The starting design is a 72-residue minibinder with no convincing way of sitting on its target, the heat shock protein HspQ from Motilimonas. Every structure and binding outcome here comes from computation, not measurement.

Target: MTHCKFHMGQLVEHQVHGYRGVIYGVDAAFNLAEQQYQHLLSSGENIMQPWYLVMVDDSNKLAYIAESNLLESDDHEHIRHPMLAYVFAHFNGERYFLNESIH

Starting design: MDARELVARIAAKARDLGIVEIVVRTSPRDPTRIEGIEVYVRDERAAERMRRYHESLGADPSLLTVYFPYLR

Folding the sequences together gives this model.
């Protein structure tokens, strides 16, 4: 089992590109994002390291990024992304929380 | 091959291809539709491998752009 450094709703920064984002999926985690990741695994290939699905701040981009390229963000501003509200319901000033009304 | 399957195949080979990031641009009109795929690779050899893999899949060459990691 792969150790995951980051979690759902966590604010991150790309180590090379410098952009911020929010984790909305983890390929090694046993959570809702794993269901979305199942389409990527349908090719029969095994991914040997944690990769994260990230909503890129101030864009319509969704990034799939290896753990080694991410840092925890020290900038706690809101993420601006058109899909944000479909996944997250609440921001507490530090991280986002999943939409609990769908449960 | 559609764009979603292409992303899945690329992601599955990410380690072997030297990929450090995959960025999917979606349509403003429909966030579930993929308009483009940007692949960031470790070095020039990885870029050559990525382009050859994409070609071997027979996918639309205009869908995929290969970049090096840059400080910008």
């Amino acid at each position: 089992m792969t150790h995951c450094k980051f979690h759902m709703g966590q604010l991150v920064e790309h180590q090379v590109h410098g952009y911020r984002g929010v984790i909305y999926g983890v390929d090694a985690a046993f959570n809702l994002a794993e269901q979305q990741y199942q389409h990527l695994l349908s090719s029969g290939e095994n991914i040997m390291q944690p990769w994260y699905l990230v909503m890129v701040d101030d864009s319509n981009k969704l990034a799939y990024i290896a753990e080694s390229n991410l840092l925890e963000s020290d900038d706690h501003e809101h993420i601006r992304h058109p899909m944000l509200a479909y996944v997250f319901a609440h921001f507490n000033g530090e991280r986002y929380f999943l939409n609990e009304s769908i449960h | 091959m559609d764009a979603r399957e292409l992303v899945a195949r690329i992601a599955a080979k990410a380690r072997d291809l030297g990929i450090v990031e995959i960025v999917v641009r979606t349509s403003p009109r429909d966030p579930t539709r993929i308009e483009g795929i940007e692949v960031y690779v470790r070095d020039e050899r990885a870029a050559e491998r990525m382009r050859r893999y994409h070609e071997s899949l027979g996918a639309d060459p205009s869908l995929l752009t290969v970049y090096f990691p840059y400080l910008r």

Each mutant is made from the best design so far, called the incumbent, and is compared with it.

Problem: The binder's loop residues I19 and Y70 have no reliable target partners. What do I19→T and Y70→M do to predicted affinity?

Solution: They lower it, and both are dropped. The mutant has no settled placement either, so contacts cannot explain the decline.

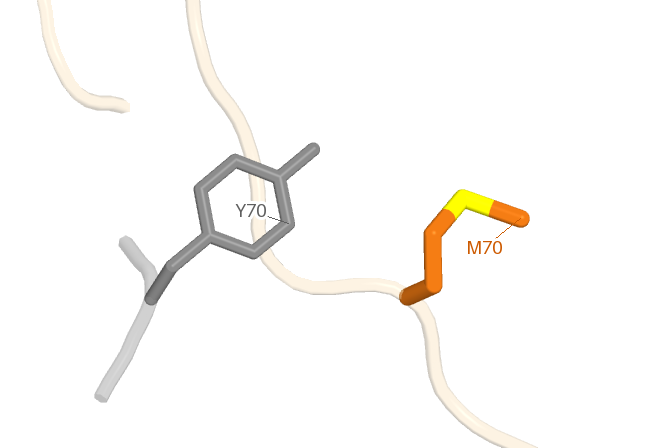
Binder edit Y70→M, old binder overlaid on the new pose, with the old side chain gray and the new one orange; target residues are blue in close-ups, but none is near enough here. Here and below, any dashes link polar atoms that lie close in one sampled model; the description keeps to bonds found in a majority of the models.

Problem: The binder's A11, in helix 1, and E21, in strand 1, have no dependable contacts. Would swapping the incumbent for the A11→G, E21→I mutant improve predicted binding?

Solution: No, it is a setback, and the pose stays uncertain. Glycine may loosen the helix, but neither edit is tested alone.

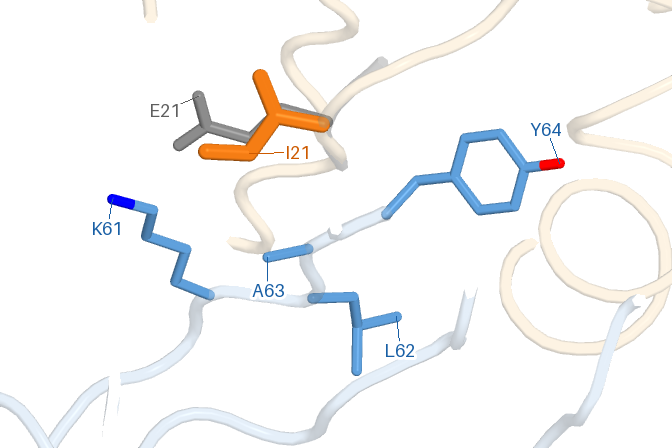
Binder edit E21→I near target K61, L62, A63 and Y64, old binder overlaid on the new pose.

Problem: Like A11, the binder's T26 in strand 1 has no established partner. Do A11→Y and T26→N push modelled affinity up or down?

Solution: Down, so the starting design stays. With no trustworthy pose for the larger helix residue or the new amide, the cause is unclear.

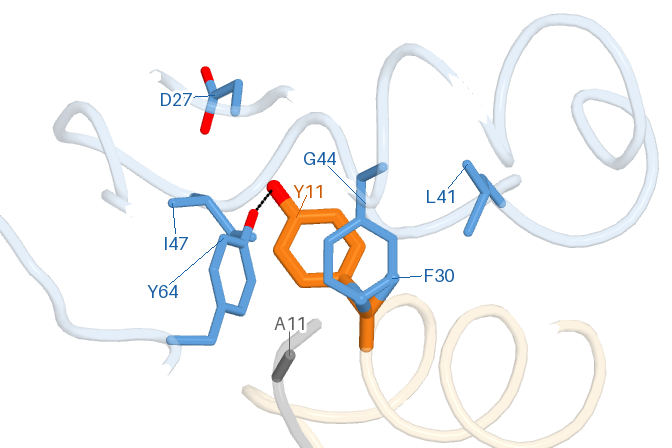
Binder edit A11→Y with target D27, F30, L41 and Y64.

Problem: Neither T26 nor the binder's loop residue P31 has a defined place on the target. Should I expect T26→I and P31→I to leave predicted binding intact, or change it?

Solution: They change it greatly for the better, and this mutant becomes the incumbent. Binder I26 hydrogen-bonds through its backbone to target N60 and rests against N60 and L62, while binder I31 meets target P82 and Y86. The isoleucines probably anchor the binder by covering a largely nonpolar patch, though their shares of the gain cannot be separated.

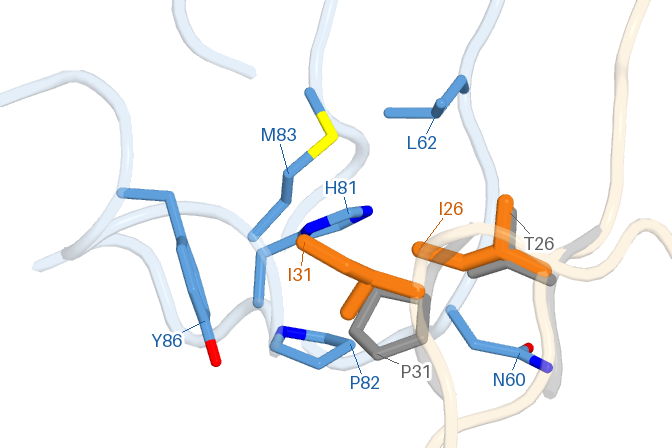
Binder edits T26→I and P31→I with target N60, L62, P82 and Y86, old binder overlaid on the new pose.

Problem: Binder E21 hydrogen-bonds to target H14 and Y19 and touches I65, while binder I26 holds target N60 and L62. Should E21→Q with I26→P be avoided?

Solution: Yes, predicted binding drops sharply, and the binder no longer docks convincingly. Proline is the likelier culprit, since it lacks a backbone NH and fits poorly in a strand that pairs with the target.

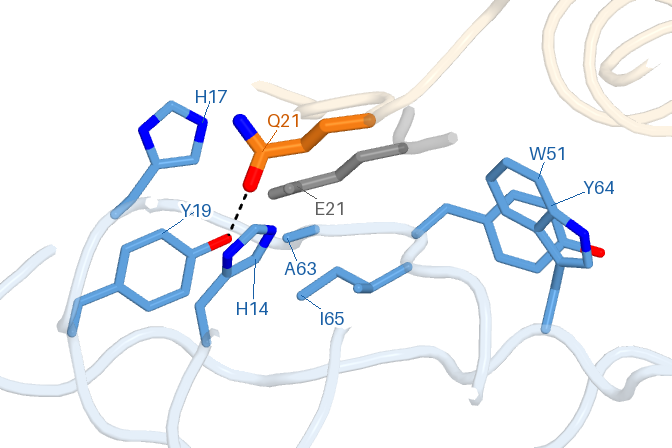
Binder edit E21→Q with target H14, H17, Y19 and I65.

Problem: Binder E38, in strand 2, forms a salt bridge with target K61, and the binder's loop residue L71 has no lasting contact. What do E38→Q and L71→F do to computed affinity?

Solution: Nothing meaningful, so the incumbent stays. Binder Q38 only grazes target K61, and binder F71 finds no partner. The salt bridge seems dispensable, perhaps because water competes for both charges.

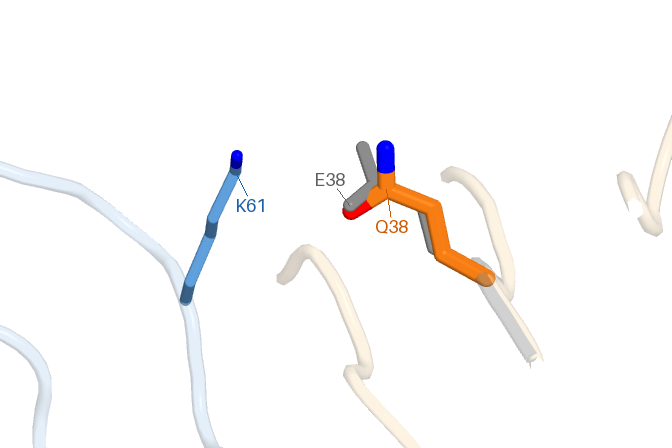
Binder edit E38→Q beside target K61.

Problem: Binder R4, in helix 1, makes no steady contact, and the binder's loop residue P28 just brushes target N60 and P82. Would adopting R4→W and P28→R improve predicted binding?

Solution: Yes, and both edits are carried forward. Binder W4 lies against target F30, N31 and L62, and binder R28 against target N60. The binder's E5 and A8 now meet target Y37, and its V7 meets target F30, while its R15 and V23 lose target M48 and A63, respectively. The broad tryptophan ring plausibly seats the start of the helix, although the arginine may contribute.

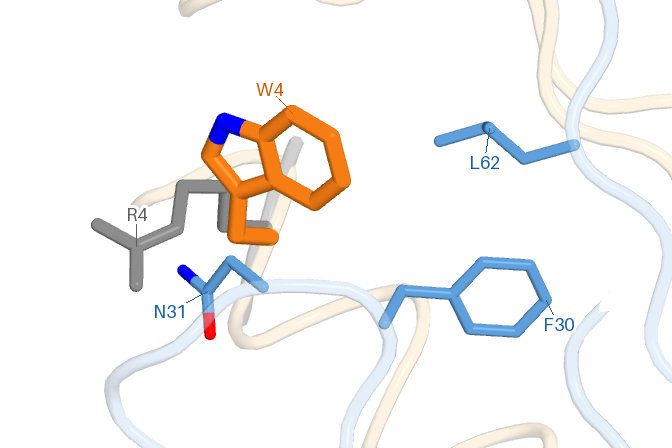
Binder edit R4→W with target F30, N31 and L62, old binder overlaid on the new pose.

Problem: Binder E21 reaches target H14, Y19 and I65, and binder E38 pairs with target K61. In your opinion, do E21→N and E38→R move predicted affinity up or down?

Solution: Far down, and no credible pose remains. Arginine may repel target K61, which the tolerated glutamine would not, and asparagine may be too short to fill the glutamate's place. Either or both could be responsible.

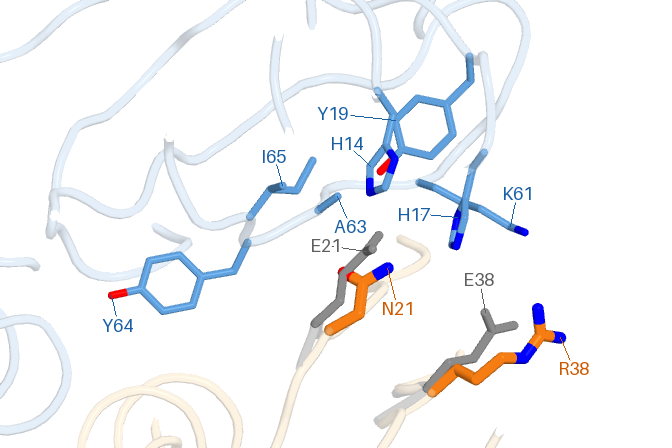
Binder edits E21→N and E38→R with target H14, Y19, K61 and I65, mutant overlaid on the earlier pose.

Problem: Binder I26 nestles among target N60, L62 and P82, and binder R28 leans on target N60. Will I26→Q and R28→S leave modelled binding intact, or change it?

Solution: They change it much for the worse. Binder Q26 keeps the backbone bonds to target N60 and touches L62 and M83, but binder S28 hardly reaches N60, and binder A12 loses target L40. Backbone pairing alone appears insufficient: a polar amide probably suits this greasy patch poorly, and the short serine may add to the loss.

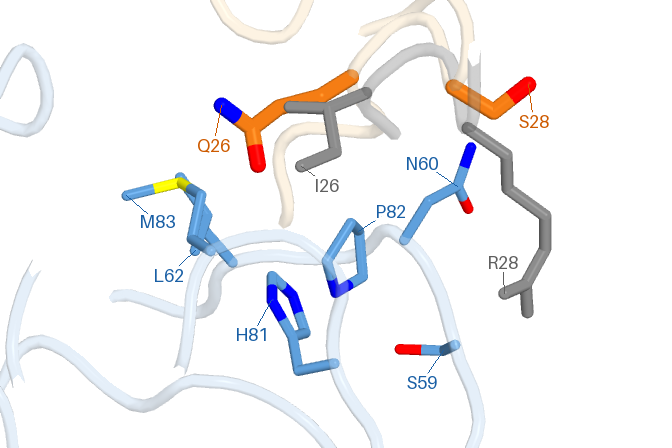
Binder edits I26→Q and R28→S with target N60, L62, P82 and M83.

Problem: Binder E5, in helix 1, touches and hydrogen-bonds to target Y37. Binder V24, in strand 1, contacts target F30 and pairs with the backbone of L62. Should E5→I with V24→S be avoided?

Solution: Not necessarily; predicted binding is about level, though the edits are not kept. Binder I5 has no steady partner, and binder S24 retains only the backbone bond. The binder's W4 and V7 also lose target F30, and W4 loses target N31. The contacts do not explain why these losses cost so little.

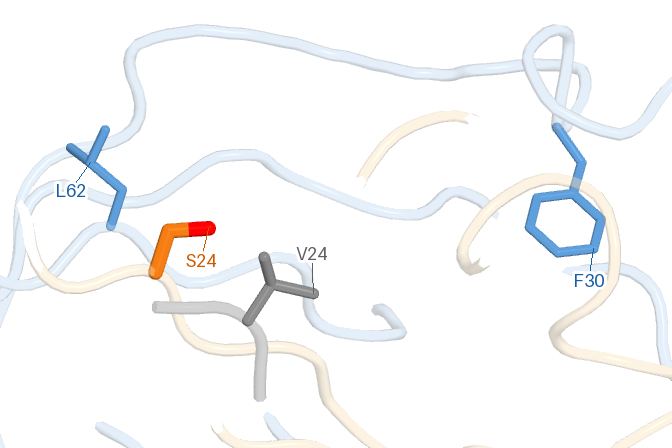
Binder edit V24→S with target F30 and L62.

Problem: Binder W4 covers target F30, N31 and L62, and binder I26 sits against target N60, L62 and P82. What do W4→F and I26→V do to expected affinity?

Solution: They lower it. Binder F4 makes no lasting contact, and its helix neighbours let go of target F30 and Y37. Binder V26 keeps the backbone bonds and touches target N60, L62 and M83, while binder V23 regains target A63. The losses cluster in the helix, which points toward the smaller ring, without clearing the valine.

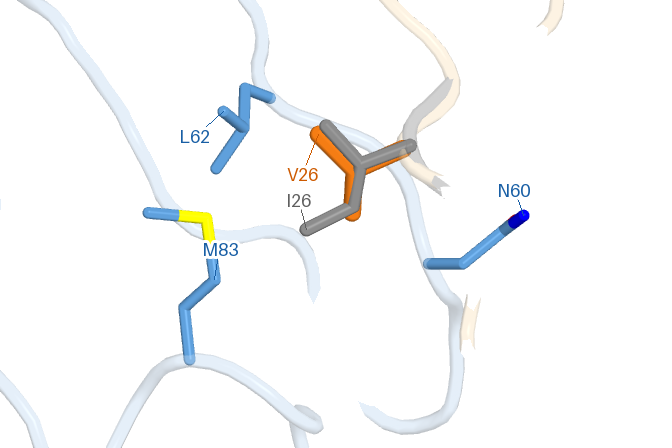
Binder edit I26→V with target N60, L62 and M83, old binder overlaid on the new pose.

Problem: Binder A14, in helix 1, has no regular contact with the target. Would replacing the incumbent with the A14→R mutant improve predicted binding?

Solution: Yes, and it becomes the incumbent. Binder R14 forms a salt bridge with target D27 and lies against W51 and Y64. Binder R15 gains a hydrogen bond to the backbone of target N46, though binder A8 and A12 lose target Y37 and L40. This lone edit earns the credit, probably because arginine can stretch along aromatic rings and deliver its positive charge to an aspartate beyond alanine's reach.

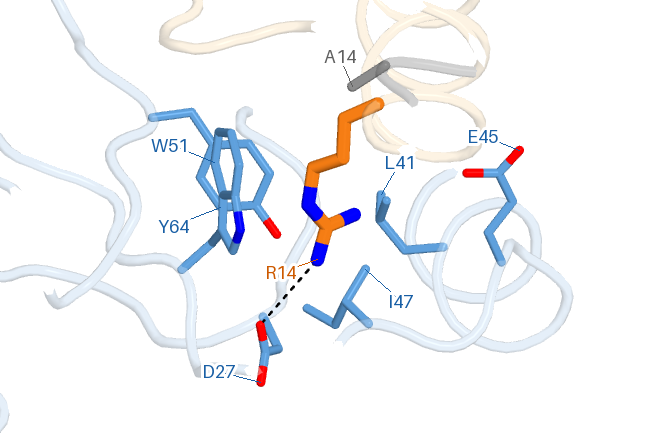
Binder edit A14→R with target D27, W51 and Y64.

Problem: In the binder's loops, I19 skims target W51 and L71 has no stable partner. Do I19→V and L71→Y push computed affinity up or down?

Solution: Neither direction, it seems, and the incumbent stands. Binder V19 still skims target W51, binder Y71 stays unengaged, and binder R15 loses its bond to target N46. Both edited sites look peripheral.

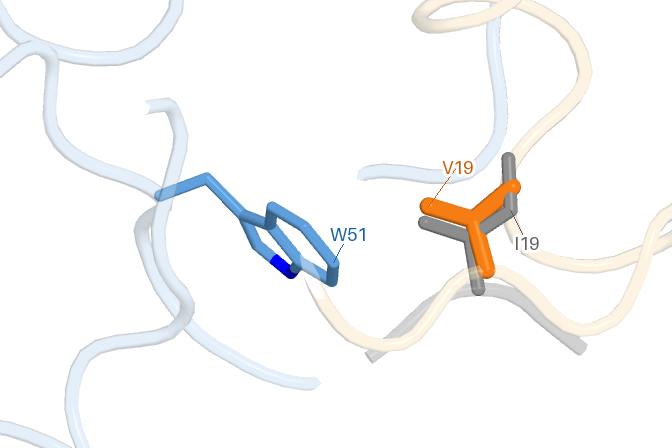
Binder edit I19→V beside target W51.

Problem: Binder W4 now rests on target F30, N31 and Y37, and binder V23, in strand 1, on target K61. Should I expect W4→F and V23→R to preserve predicted binding, or change it?

Solution: Expect a large change for the worse, with no reliable pose left. Phenylalanine has already appeared in a milder setback, so the deeper fall may come from placing a positive arginine beside target K61.

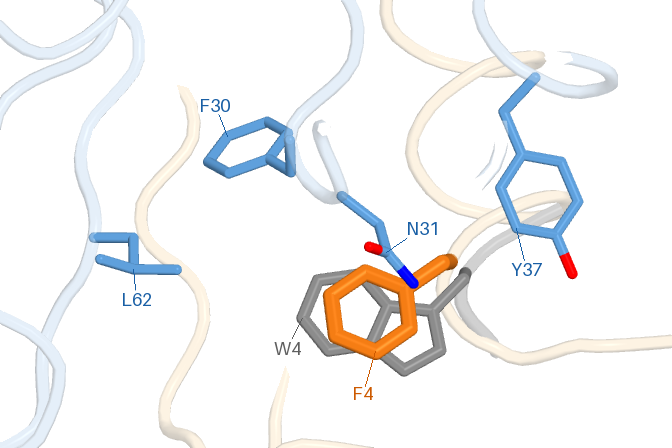
Binder edit W4→F with target F30, N31, Y37 and L62, mutant overlaid on the earlier pose.

Problem: Binder R25, in strand 1, lies along target K61, while the binder's loop residue R42 has no persistent contact. Should R25→S with R42→L be avoided?

Solution: Not necessarily; the pair is predicted to be neutral and is not adopted. Binder S25 only brushes target N60 and K61, and binder L42 stays free. Binder A8 and A12 regain target Y37 and L40, but binder R15 loses target N46, and binder D2 nears the like-charged target E34. These shifts may cancel.

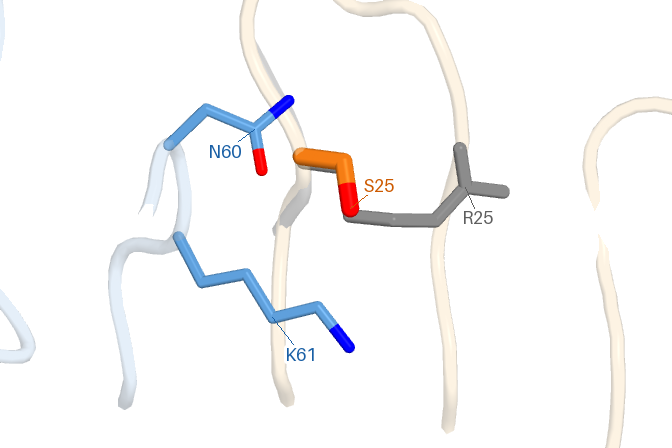
Binder edit R25→S with target N60 and K61.

Problem: Binder K13, in helix 1, scarcely reaches target E45, and binder E21 bonds to target H14 and Y19 while touching I65. What do K13→L and E21→M do to predicted affinity?

Solution: It holds steady, and the incumbent remains. Binder L13 has no steady contact, binder M21 keeps target I65 without the hydrogen bonds, and binder A8 regains target Y37. Methionine's long, flexible chain may pack well enough to offset the missing bonds.

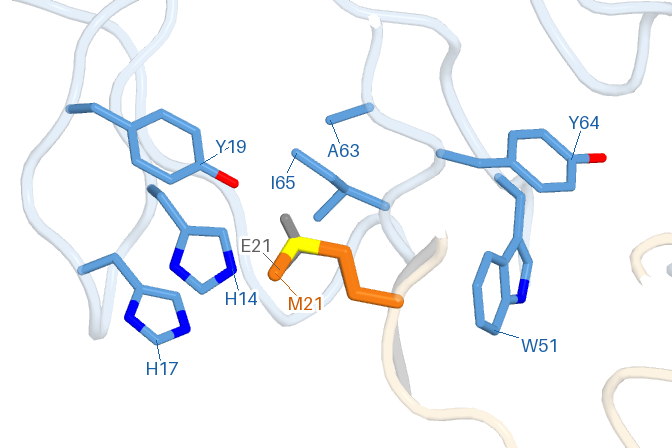
Binder edit E21→M with target H14, Y19 and I65.

Problem: Binder H54, in helix 2, has no consistent target partner. Would trading the incumbent for the H54→A mutant improve modelled binding?

Solution: No, it is a lateral move. Binder A54 makes no steady contact either, so the position probably lies outside the interface.

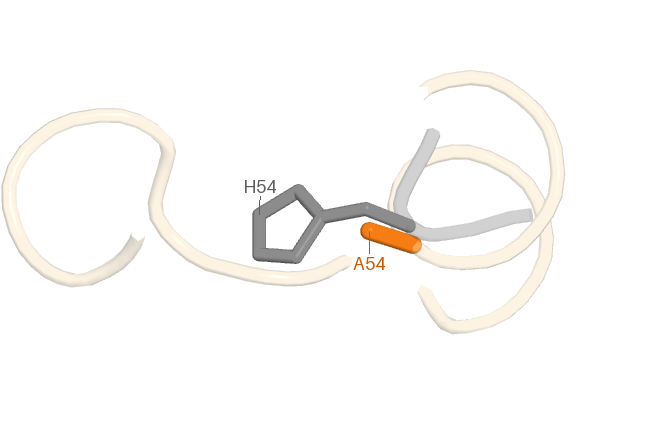
Binder edit H54→A, with no target residue near enough to draw.

The best design overall carries R4→W, A14→R, T26→I, P28→R and P31→I. It has a confidently modelled interface and is predicted to bind far better than the start.

Final design: MDAWELVARIAAKRRDLGIVEIVVRISRRDITRIEGIEVYVRDERAAERMRRYHESLGADPSLLTVYFPYLR

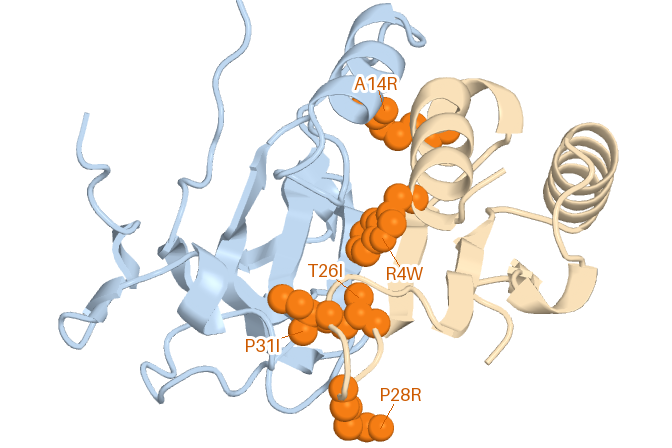
The final complex, target pale blue and binder pale orange, with side chains that differ from the start as orange spheres.

The predictions favor a binder strand whose positions 22, 24 and 26 pair with the backbone of target Y64, L62 and N60. They favor nonpolar anchors, with isoleucine at binder 26 against target L62 and M83, and at binder 31 against target P82 and Y86. On the binder's helix they favor tryptophan at 4, over target F30, N31 and Y37, and arginine at 14, reaching target D27 past W51 and Y64. Only that arginine's benefit is isolated; the tryptophan shares its gain with binder R28, which rests on target N60. Binder 21 accepts glutamate or methionine beside target I65.

The edits to avoid, all judged from paired changes, are proline or polar side chains at binder 26, a smaller ring at 4, asparagine at 21, and new positive charges at binder 23 or 38, next to target K61.